The target is a sulfotransferase family protein from Bacillaceae.

Target sequence: MNSKKFVFICGLHRSGTTILSKLLREHYEISGFRNTGSPMDEGQHLQTVFPPAKRYGGPGVFAFDNASYLDEHSNIITPENKNKLFFEWGKHWDLSKPILLEKSPPNIIRTRFLQEMFPNSYFIVIKRHPVAVSLATNAFSGKNIELEKLIEHWILCHKQLEKDLPLLKNTITIKYEELVANPENILHSISNFISCNPIDVALPINSNTNEKYLKKWMGLPATKRADIVNKYERDINAFGYSFKEFFK

Starting nanobody, numbered sequentially along its chain: EVQLLESGGGLVQPGGSLRLSCAASGFTFSEYRMSWVRQAPGKGPEWVSGISGSNGVAYYADSVKGRFTISRDNSKNTLYLQMNSLRAEDTAVYYCARIGSGVVPINGNYRGQGTLVTVSS

Co-folded model of the target and the binder:
Amino acid sequence: MNSKKFVFICGLHRSGTTILSKLLREHYEISGFRNTGSPMDEGQHLQTVFPPAKRYGGPGVFAFDNASYLDEHSNIITPENKNKLFFEWGKHWDLSKPILLEKSPPNIIRTRFLQEMFPNSYFIVIKRHPVAVSLATNAFSGKNIELEKLIEHWILCHKQLEKDLPLLKNTITIKYEELVANPENILHSISNFISCNPIDVALPINSNTNEKYLKKWMGLPATKRADIVNKYERDINAFGYSFKEFFK
Amino acid sequence: EVQLLESGGGLVQPGGSLRLSCAASGFTFSEYRMSWVRQAPGKGPEWVSGISGSNGVAYYADSVKGRFTISRDNSKNTLYLQMNSLRAEDTAVYYCARIGSGVVPINGNYRGQGTLVTVSS
């Protein structure tokens, strides 16, 4: 445990966490979860120490329940549970590798908990345009959640992350839009961050994935778009996004 | 090289005020969110306040809301924390921190060496 680096990918459902995880786990120094039988090979489903996002309503919903948030003061942090979590995830890692990778979207509101459970931890934060995340979440989950509610969930999670990031020892923040536009540059920065040999772009990356969500956004009634902009534009600007720009 | 240098700490009586400054260099200051974090003796670090680079939106911990004001001057690459109505529980080393939220990926959090604020009667 003390000789390993623990790398956690942090981002909401549909923010590019899965493609990023797949790119990293191809590296010969990195062991990530694969072929686990669990959805998207996410570590939240491969352990019994803390509840998965579905306990709290799942994608686009989970963070509205305050009980979903975990930090270093959580009563489930015990020597026994640290060993249990490492053992349960360790069944799916190749422990001969120096870097152990985990990805679960609820990590975005559990970073301080994970840092306490794994002191030699590194957090890769990936953000994506809130409209793209929201529309993709509805399409993925099959639920008909109001777009405003999904945007509020996005804002809630990123406000909490803003409070948590300065309290973490090792973090890097990337935008999904930059990953798809400049994957070699992004992967180079990540390799420097976790101190491994260069990470190659080993999988195809679709560079135009937000275009369909821009089209869906522009297809909404103009009054609905105006109401959303009036209510939320300032908040998403704080995190580097605008309803006027989907690709940066 | 990224550098953050905090200043303005000192000894102050309860109810008093201090203004902290953080001089930033080695990066495009206006592109980054900035935060103040404090660490009281024998305790873990605590987030105090944050401010965006793009539109100056500020957030505060409940414990300081209404008493502290975060601000930035992008032309001077300087972050500020105005602390009013200080209490004994505000005694801590205060750090400014850069948060990686720019267009280009940025390694880690950067924090300065800190400036000590002591609130004592």
């Amino acid at each position: 445990m003390n000789s390993k680096k623990f790398v956690f990918i942090c981002g909401l459902h549909r923010s590019g966490t899965t493609i990023l995880s797949k790119l990293l786990r191809e590296h010969y120094e990195i062991s990530g979860f694969r072929n686990t039988g669990s959805p998207m090979d996410e570590g939240q489903h491969l352990q019994t120490v803390f509840p998965p996002a579905k306990r709290y309503g799942g994608p686009g919903v989970f963070a509205f329940d305050n009980a979903s948030y975990l930090d270093e003061h959580s009563n489930i942090i015990t020597p026994e549970n640290k060993n249990k979590l490492f053992f349960e995830w360790g069944k799916h890692w190749d422990l001969s590798k120096p870097i152990l990778l985990e990805k679960s979207p609820p990590n975005i509101i559990r970073t301080r908990f994970l840092q306490e459970m794994f002191p030699n931890s590194y957090f890769i934060v990936i953000k994506r345009h809130p409209v793209a995340v929201s529309l993709a979440t509805n399409a993925f989950s099959g639920k008909n959640i109001e777009l405003e509610k999904l945007i509020e969930h996005w804002i809630l999670c990123h406000k909490q992350l803003e409070k948590d990031l300065p309290l973490l020892k090792n973090t890097i923040t990337i935008k999904y839009e930059e990953l798809v536009a400049n994957p070699e540059n992004i992967l180079h920065s990540i390799s420097n961050f976790i101190s491994c040999n260069p990470i190659d772009v080993a999988l195809p990356i679709n560079s135009n994935t937000n275009e369909k969500y821009l089209k869906k956004w522009m297809g909404l009634p103009a009054t609905k778009r105006a109401d959303i902009v009036n209510k939320y534009e300032r908040d998403i600007n704080a995190f580097g996004y605008s309803f006027k720009e989907f690709f940066k | 090289e990224v550098q953050l240098l905090e200043s303005g700490g000192g000894l102050v009586q309860p109810g008093g005020s201090l203004r902290l400054s953080c001089a930033a260099s080695g990066f495009t200051f206006s592109e980054y969110r900035m935060s103040w974090v404090r660490q009281a003796p024998g305790k873990g670090p605590e987030w105090v306040s944050g401010i965006s680079g793009s539109n100056g939106v500020a957030y505060y911990a409940d414990s300081v809301k209404g008493r502290f004001t975060i601000s930035r001057d992008n032309s001077k690459n300087t972050l500020y924390l105005q602390m009013n109505s200080l209490r004994a529980e505000d005694t801590a080393v205060y750090y400014c921190a850069r948060i990686g939220s720019g267009v280009v990926p940025i390694n880690g959090n950067y924090r300065g060496q800190g400036t000590l604020v002591t609130v004592s009667s």

Every structure and every change in binding described here is computed rather than measured.

The binder's Ala97, at the base of CDR3, just grazes target Pro166. Relative to the starting design, our first reference, would A97E be expected to raise or lower binding?

Prediction: Lower it, most likely by a lot. The variant has no reliable bound pose. A long, charged side chain probably suits this nonpolar spot poorly.

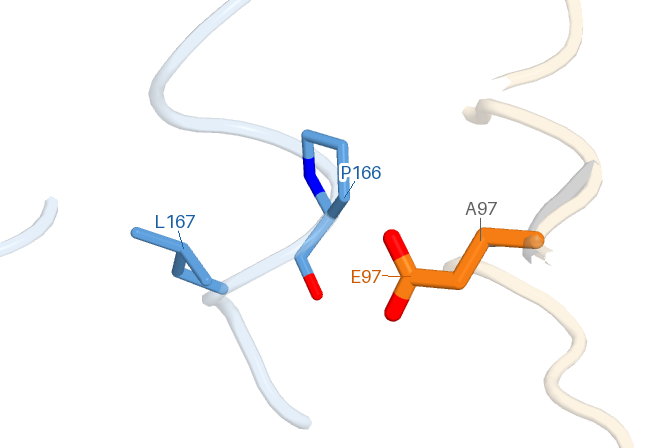
A97E laid onto the reference pose, with the old side chain gray, the new one orange, and target Pro166 and Leu167 blue. Only one of the repeated predictions is pictured each time, with dashes for its possible hydrogen bonds; a bond that most other predictions lack is treated as absent in the text.

Ser101 in CDR3 brushes target Lys127 and Thr173. If the S101Y variant were made, would it lose grip?

Prediction: Yes, its grip would loosen. No dependable pose emerges, so contacts cannot explain the loss, though the ring may be too bulky.

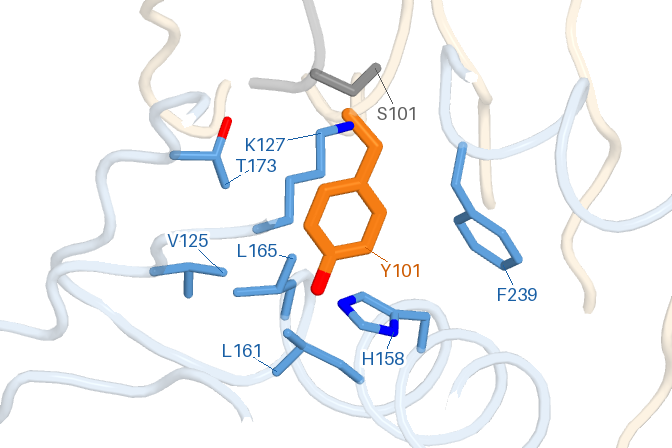
S101Y, with target residues including Lys127, His158, Thr173 and Phe239.

Gly108 in CDR3 shares a backbone hydrogen bond with target Thr171. Would G108S bind better or worse than the reference?

Prediction: Much worse. The binder can no longer be placed with confidence. Pairing the backbones may require a conformation that glycine adopts more easily.

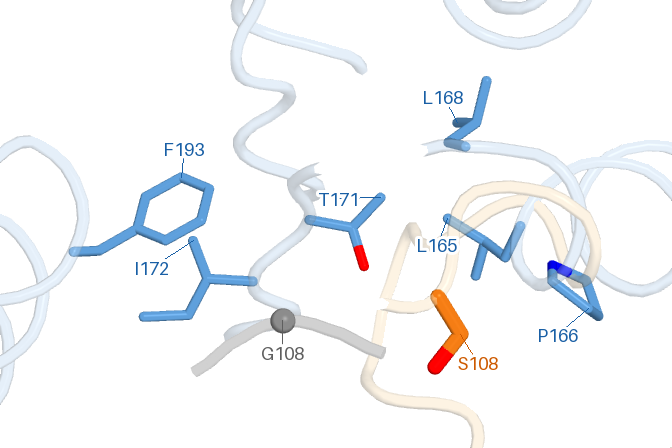
G108S laid onto the reference pose, near target Leu168, Thr171, Ile172 and Phe193.

Ser52 in CDR2 rests on target Ala238, while the binder's Ser101 skims target Lys127 and Thr173. Would S52G with S101R raise or lower binding?

Prediction: Lower it, most likely. The pose is uncertain, and neither substitution can be blamed alone, although both large residues tried at position 101 accompany a loss.

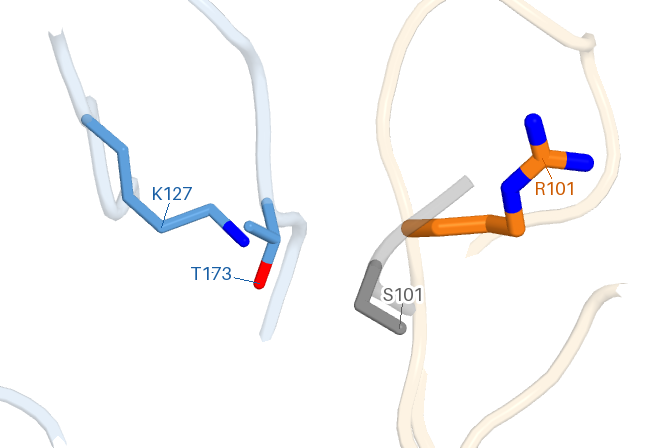
S101R beside target Lys127 and Thr173.

Pro105 in CDR3 lies against target Ile172, Ile174, Ile186 and Ser189. Would P105I cost the binder its grip?

Prediction: No, its grip stays about the same, and the reference stands. Ile105 meets target Thr173 instead. The binder's Ser35 leaves target Pro166, and its Gly100 and Asn109 lose hydrogen bonds to the target strand. The contacts do not explain why this costs so little.

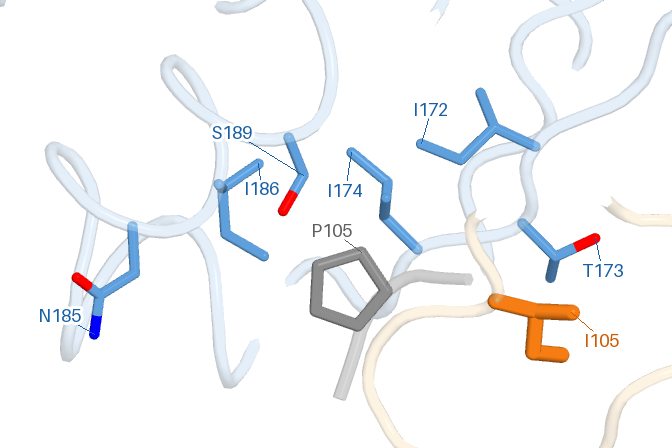
P105I, with target residues including Ile172, Thr173, Ile174 and Ile186.

Tyr59 in CDR2 leans on target Lys159. Would the Y59N design bind better or worse than the reference?

Prediction: Far better, and it becomes the reference. Asn59 lies against target Glu162 and hydrogen bonds to it, and the binder's Trp47 now reaches that glutamate too. Binder residues Asn55 and Gly102 gain bonds to the backbones of target Asn237 and Thr173, respectively, while a few other contacts lapse. The short amide seems well placed to donate a hydrogen bond to the carboxylate.

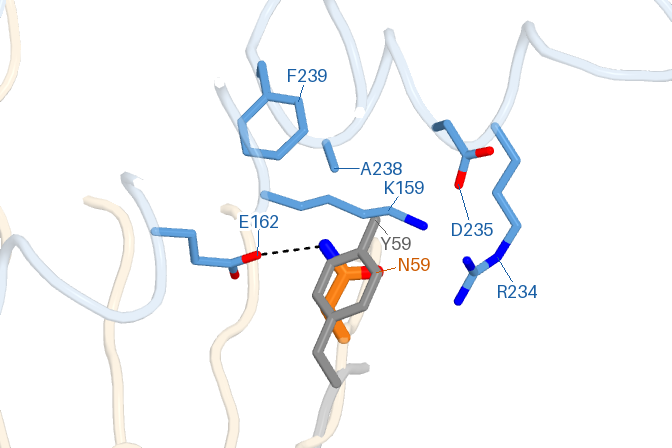
Y59N, with target residues including Lys159, Glu162 and Ala238.

Neither Ser54 in CDR2 nor Ile106 in CDR3 touches the target consistently. Would S54R with I106V be expected to raise or lower binding?

Prediction: Raise it, most likely, and both are carried forward. Arg54 finds no lasting partner, and Val106 only grazes target Phe193, so the contacts leave the gain unexplained.

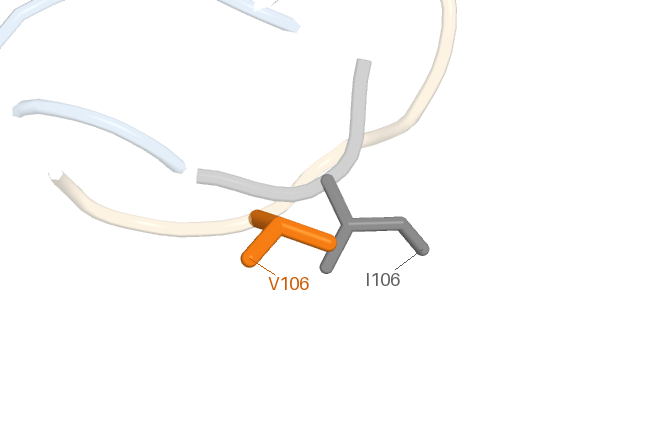
I106V, with no target residue near enough to draw.

In CDR3, Ile99 sits on target Leu165 and Pro166, and the backbone of Gly102 bonds to target Thr173 and Ser189. Would a design with I99V and G102H lose grip?

Prediction: No, its grip is essentially unchanged, and neither substitution is kept. Val99 holds the same partners. His102 retains the backbone bonds, meets target Ile174 and Ile186, and hydrogen bonds to target Glu178, while the binder's Val37 leaves target Pro166. Added contacts need not improve a design.

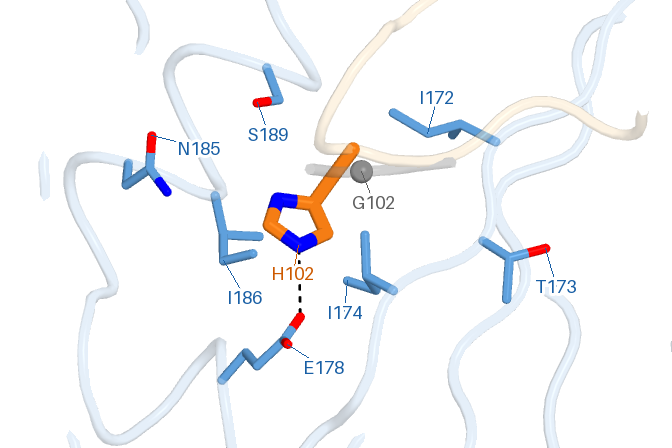
G102H, with target residues including Thr173, Ile174, Glu178 and Ile186.

Asn109 in CDR3 hydrogen bonds to target Leu165, Lys169 and Thr171, and the binder's Gly102 to target Thr173 and Ser189. Would G102W with N109L bind better or worse?

Prediction: Worse than the reference. Trp102 moves to target Lys175 and Gly240, Leu109 rests on target Pro166, and those hydrogen bonds disappear. Nonpolar packing apparently fails to replace them, though either substitution could be responsible.

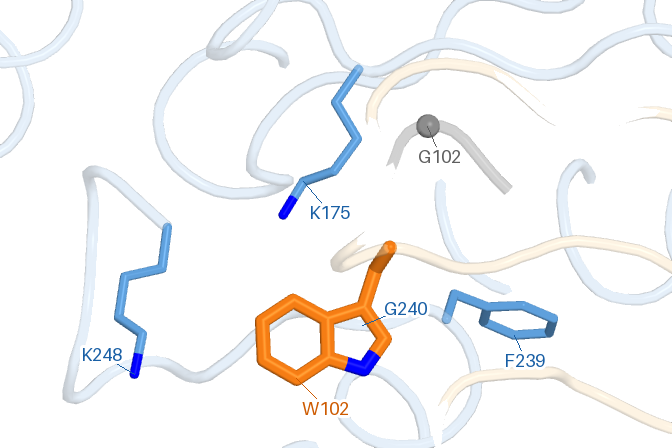
G102W, with the old binder laid onto the new pose, near target Lys175, Phe239, Gly240 and Lys248.

Arg33 in CDR1 forms a salt bridge with target Glu162 and bonds to the backbone of target Ala238. Val103 in CDR3 brushes target Glu178. Would R33Q with V103K raise or lower binding?

Prediction: Raise it, most likely, making this the new reference. Gln33 hydrogen bonds to Glu162, while Lys103 has no stable partner. A neutral amide may serve this glutamate as well as a charge does, but the substitutions' effects cannot be separated.

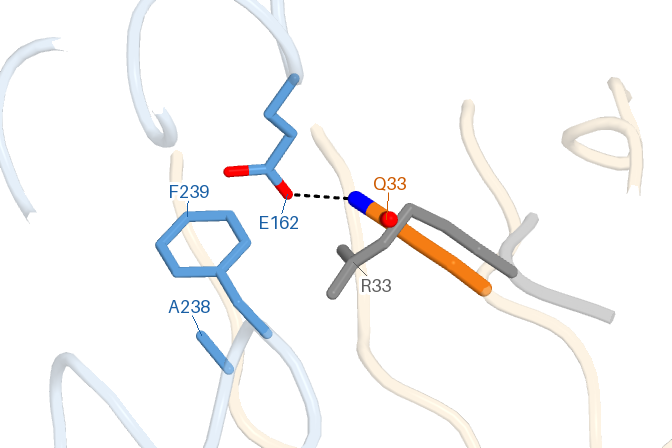
R33Q beside target Glu162, Ala238 and Phe239.

The binder's Gln33 now bonds to target Glu162, and its Pro105 no longer makes consistent contact. If Q33K and P105Q were made together, would the grip weaken?

Prediction: Yes, it would loosen greatly. Lys33 restores the salt bridge and the bond to target Ala238, and Gln105 skims target Ile172 and Thr173. However, in CDR2, Ser52 loses target Ala238 and Val57 loses target Arg234 and Asn237. That lost packing may outweigh the charge pair, whichever substitution causes it.

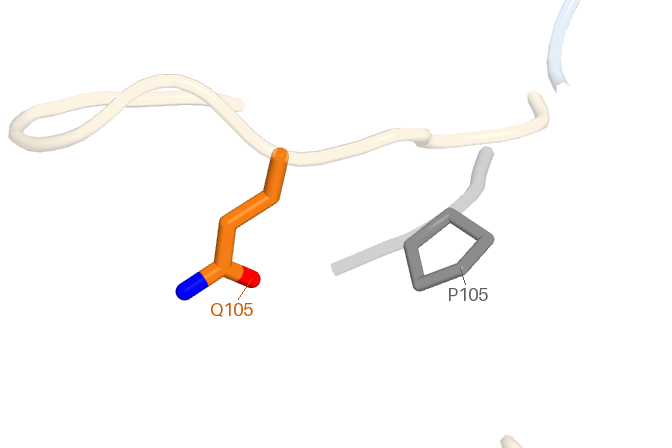
P105Q, with the old binder laid onto the new pose and no target residue close enough to show.

The binder's Val57 nestles against target Arg234, Asn237 and Ala238, and its Ile99 against target Leu165 and Pro166. Would V57L with I99Y bind better or worse?

Prediction: Far worse than the reference. Leu57 keeps only Ala238, while Tyr99 adds target Glu162. The binder's Val37, Trp47 and Ala58 lose contacts, although new hydrogen bonds form elsewhere. One or both larger side chains may shift the binder out of its close fit.

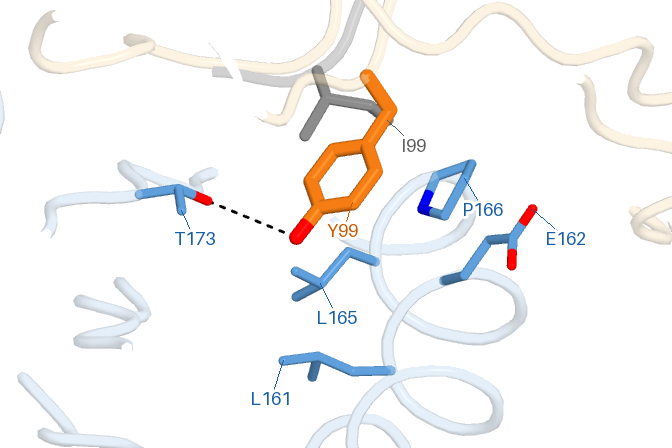
I99Y, with target residues including Glu162, Leu165 and Pro166.

Suppose only the binder's Ile99 changes, where it meets target Leu165 and Pro166. Would I99F be expected to raise or lower binding?

Prediction: Lower it, most likely sharply. Phe99 keeps both partners and CDR3 gains backbone bonds, but the binder's Ser35 loses target Pro166, and its Val57 and Ala58 lose target Arg234. Since the valine design holds level and both aromatic designs fall, this site probably lacks room for a ring.

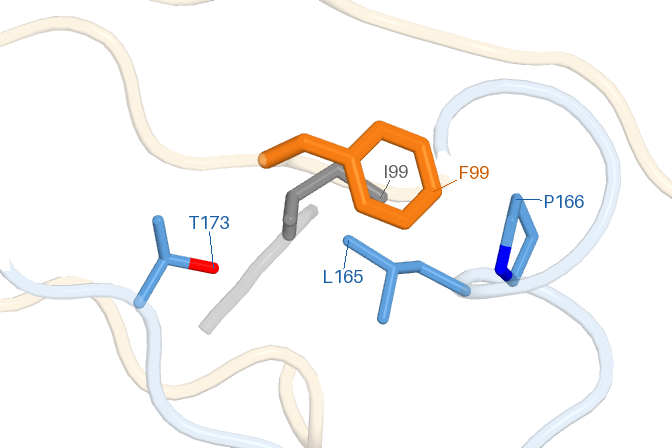
I99F beside target Leu165, Pro166 and Thr173.

The binder's Ala97 still makes glancing contact with target Pro166. If the A97D variant were made, would it lose grip?

Prediction: Yes, its grip would loosen. Asp97 also grazes Pro166, and the binder's Arg111 bonds to that proline's backbone, but binder residues Ser35, Val37 and Ala58 lose contacts. As with glutamate, a carboxylate seems costly beside this nonpolar patch.

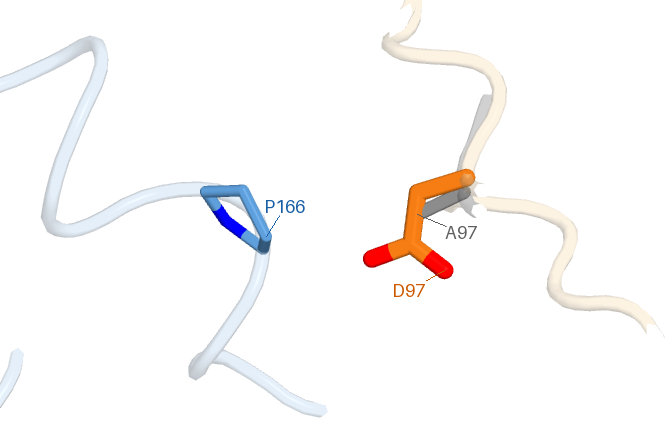
A97D beside target Pro166.

The best design overall carries R33Q, S54R, Y59N, V103K and I106V. It has a confidently modelled interface and is predicted to bind far better than the start.

Final sequence: EVQLLESGGGLVQPGGSLRLSCAASGFTFSEYQMSWVRQAPGKGPEWVSGISGRNGVANYADSVKGRFTISRDNSKNTLYLQMNSLRAEDTAVYYCARIGSGKVPVNGNYRGQGTLVTVSS

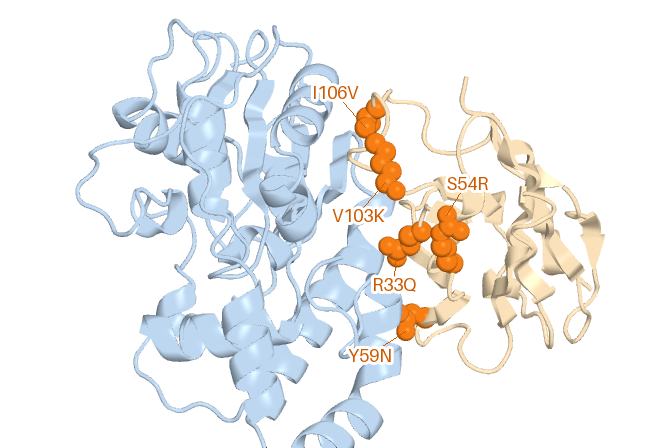
The final complex, with the target pale blue, the binder pale orange and the side chains that differ from the start as orange spheres.

What does this target want from a binder? Around target Glu162, the predictions favor neutral hydrogen bond donors: asparagine at binder position 59, the only gain traced to a single substitution, and more tentatively glutamine at 33, with Trp47 packed alongside. Against target Leu165, Pro166 and Leu167, they favor the binder's compact, uncharged Ser35, Val37, Pro45 and Ile99, with a small alanine at 97. The target helix bearing Arg234, Asn237 and Ala238 is held by CDR2, through close packing by Ser52 and Val57 and hydrogen bonds from Asn55 and the Ala58 backbone.

The predictions argue against acids at binder position 97, aromatic rings at 99, bulk at 101 and serine in place of Gly108. Lys33, Gly52, Leu57, Trp102, Gln105 and Leu109 are also suspect in the binder, though each appears only alongside another substitution. An extra salt bridge or CDR3 contact is not expected to pay if CDR2 loses its hold in exchange.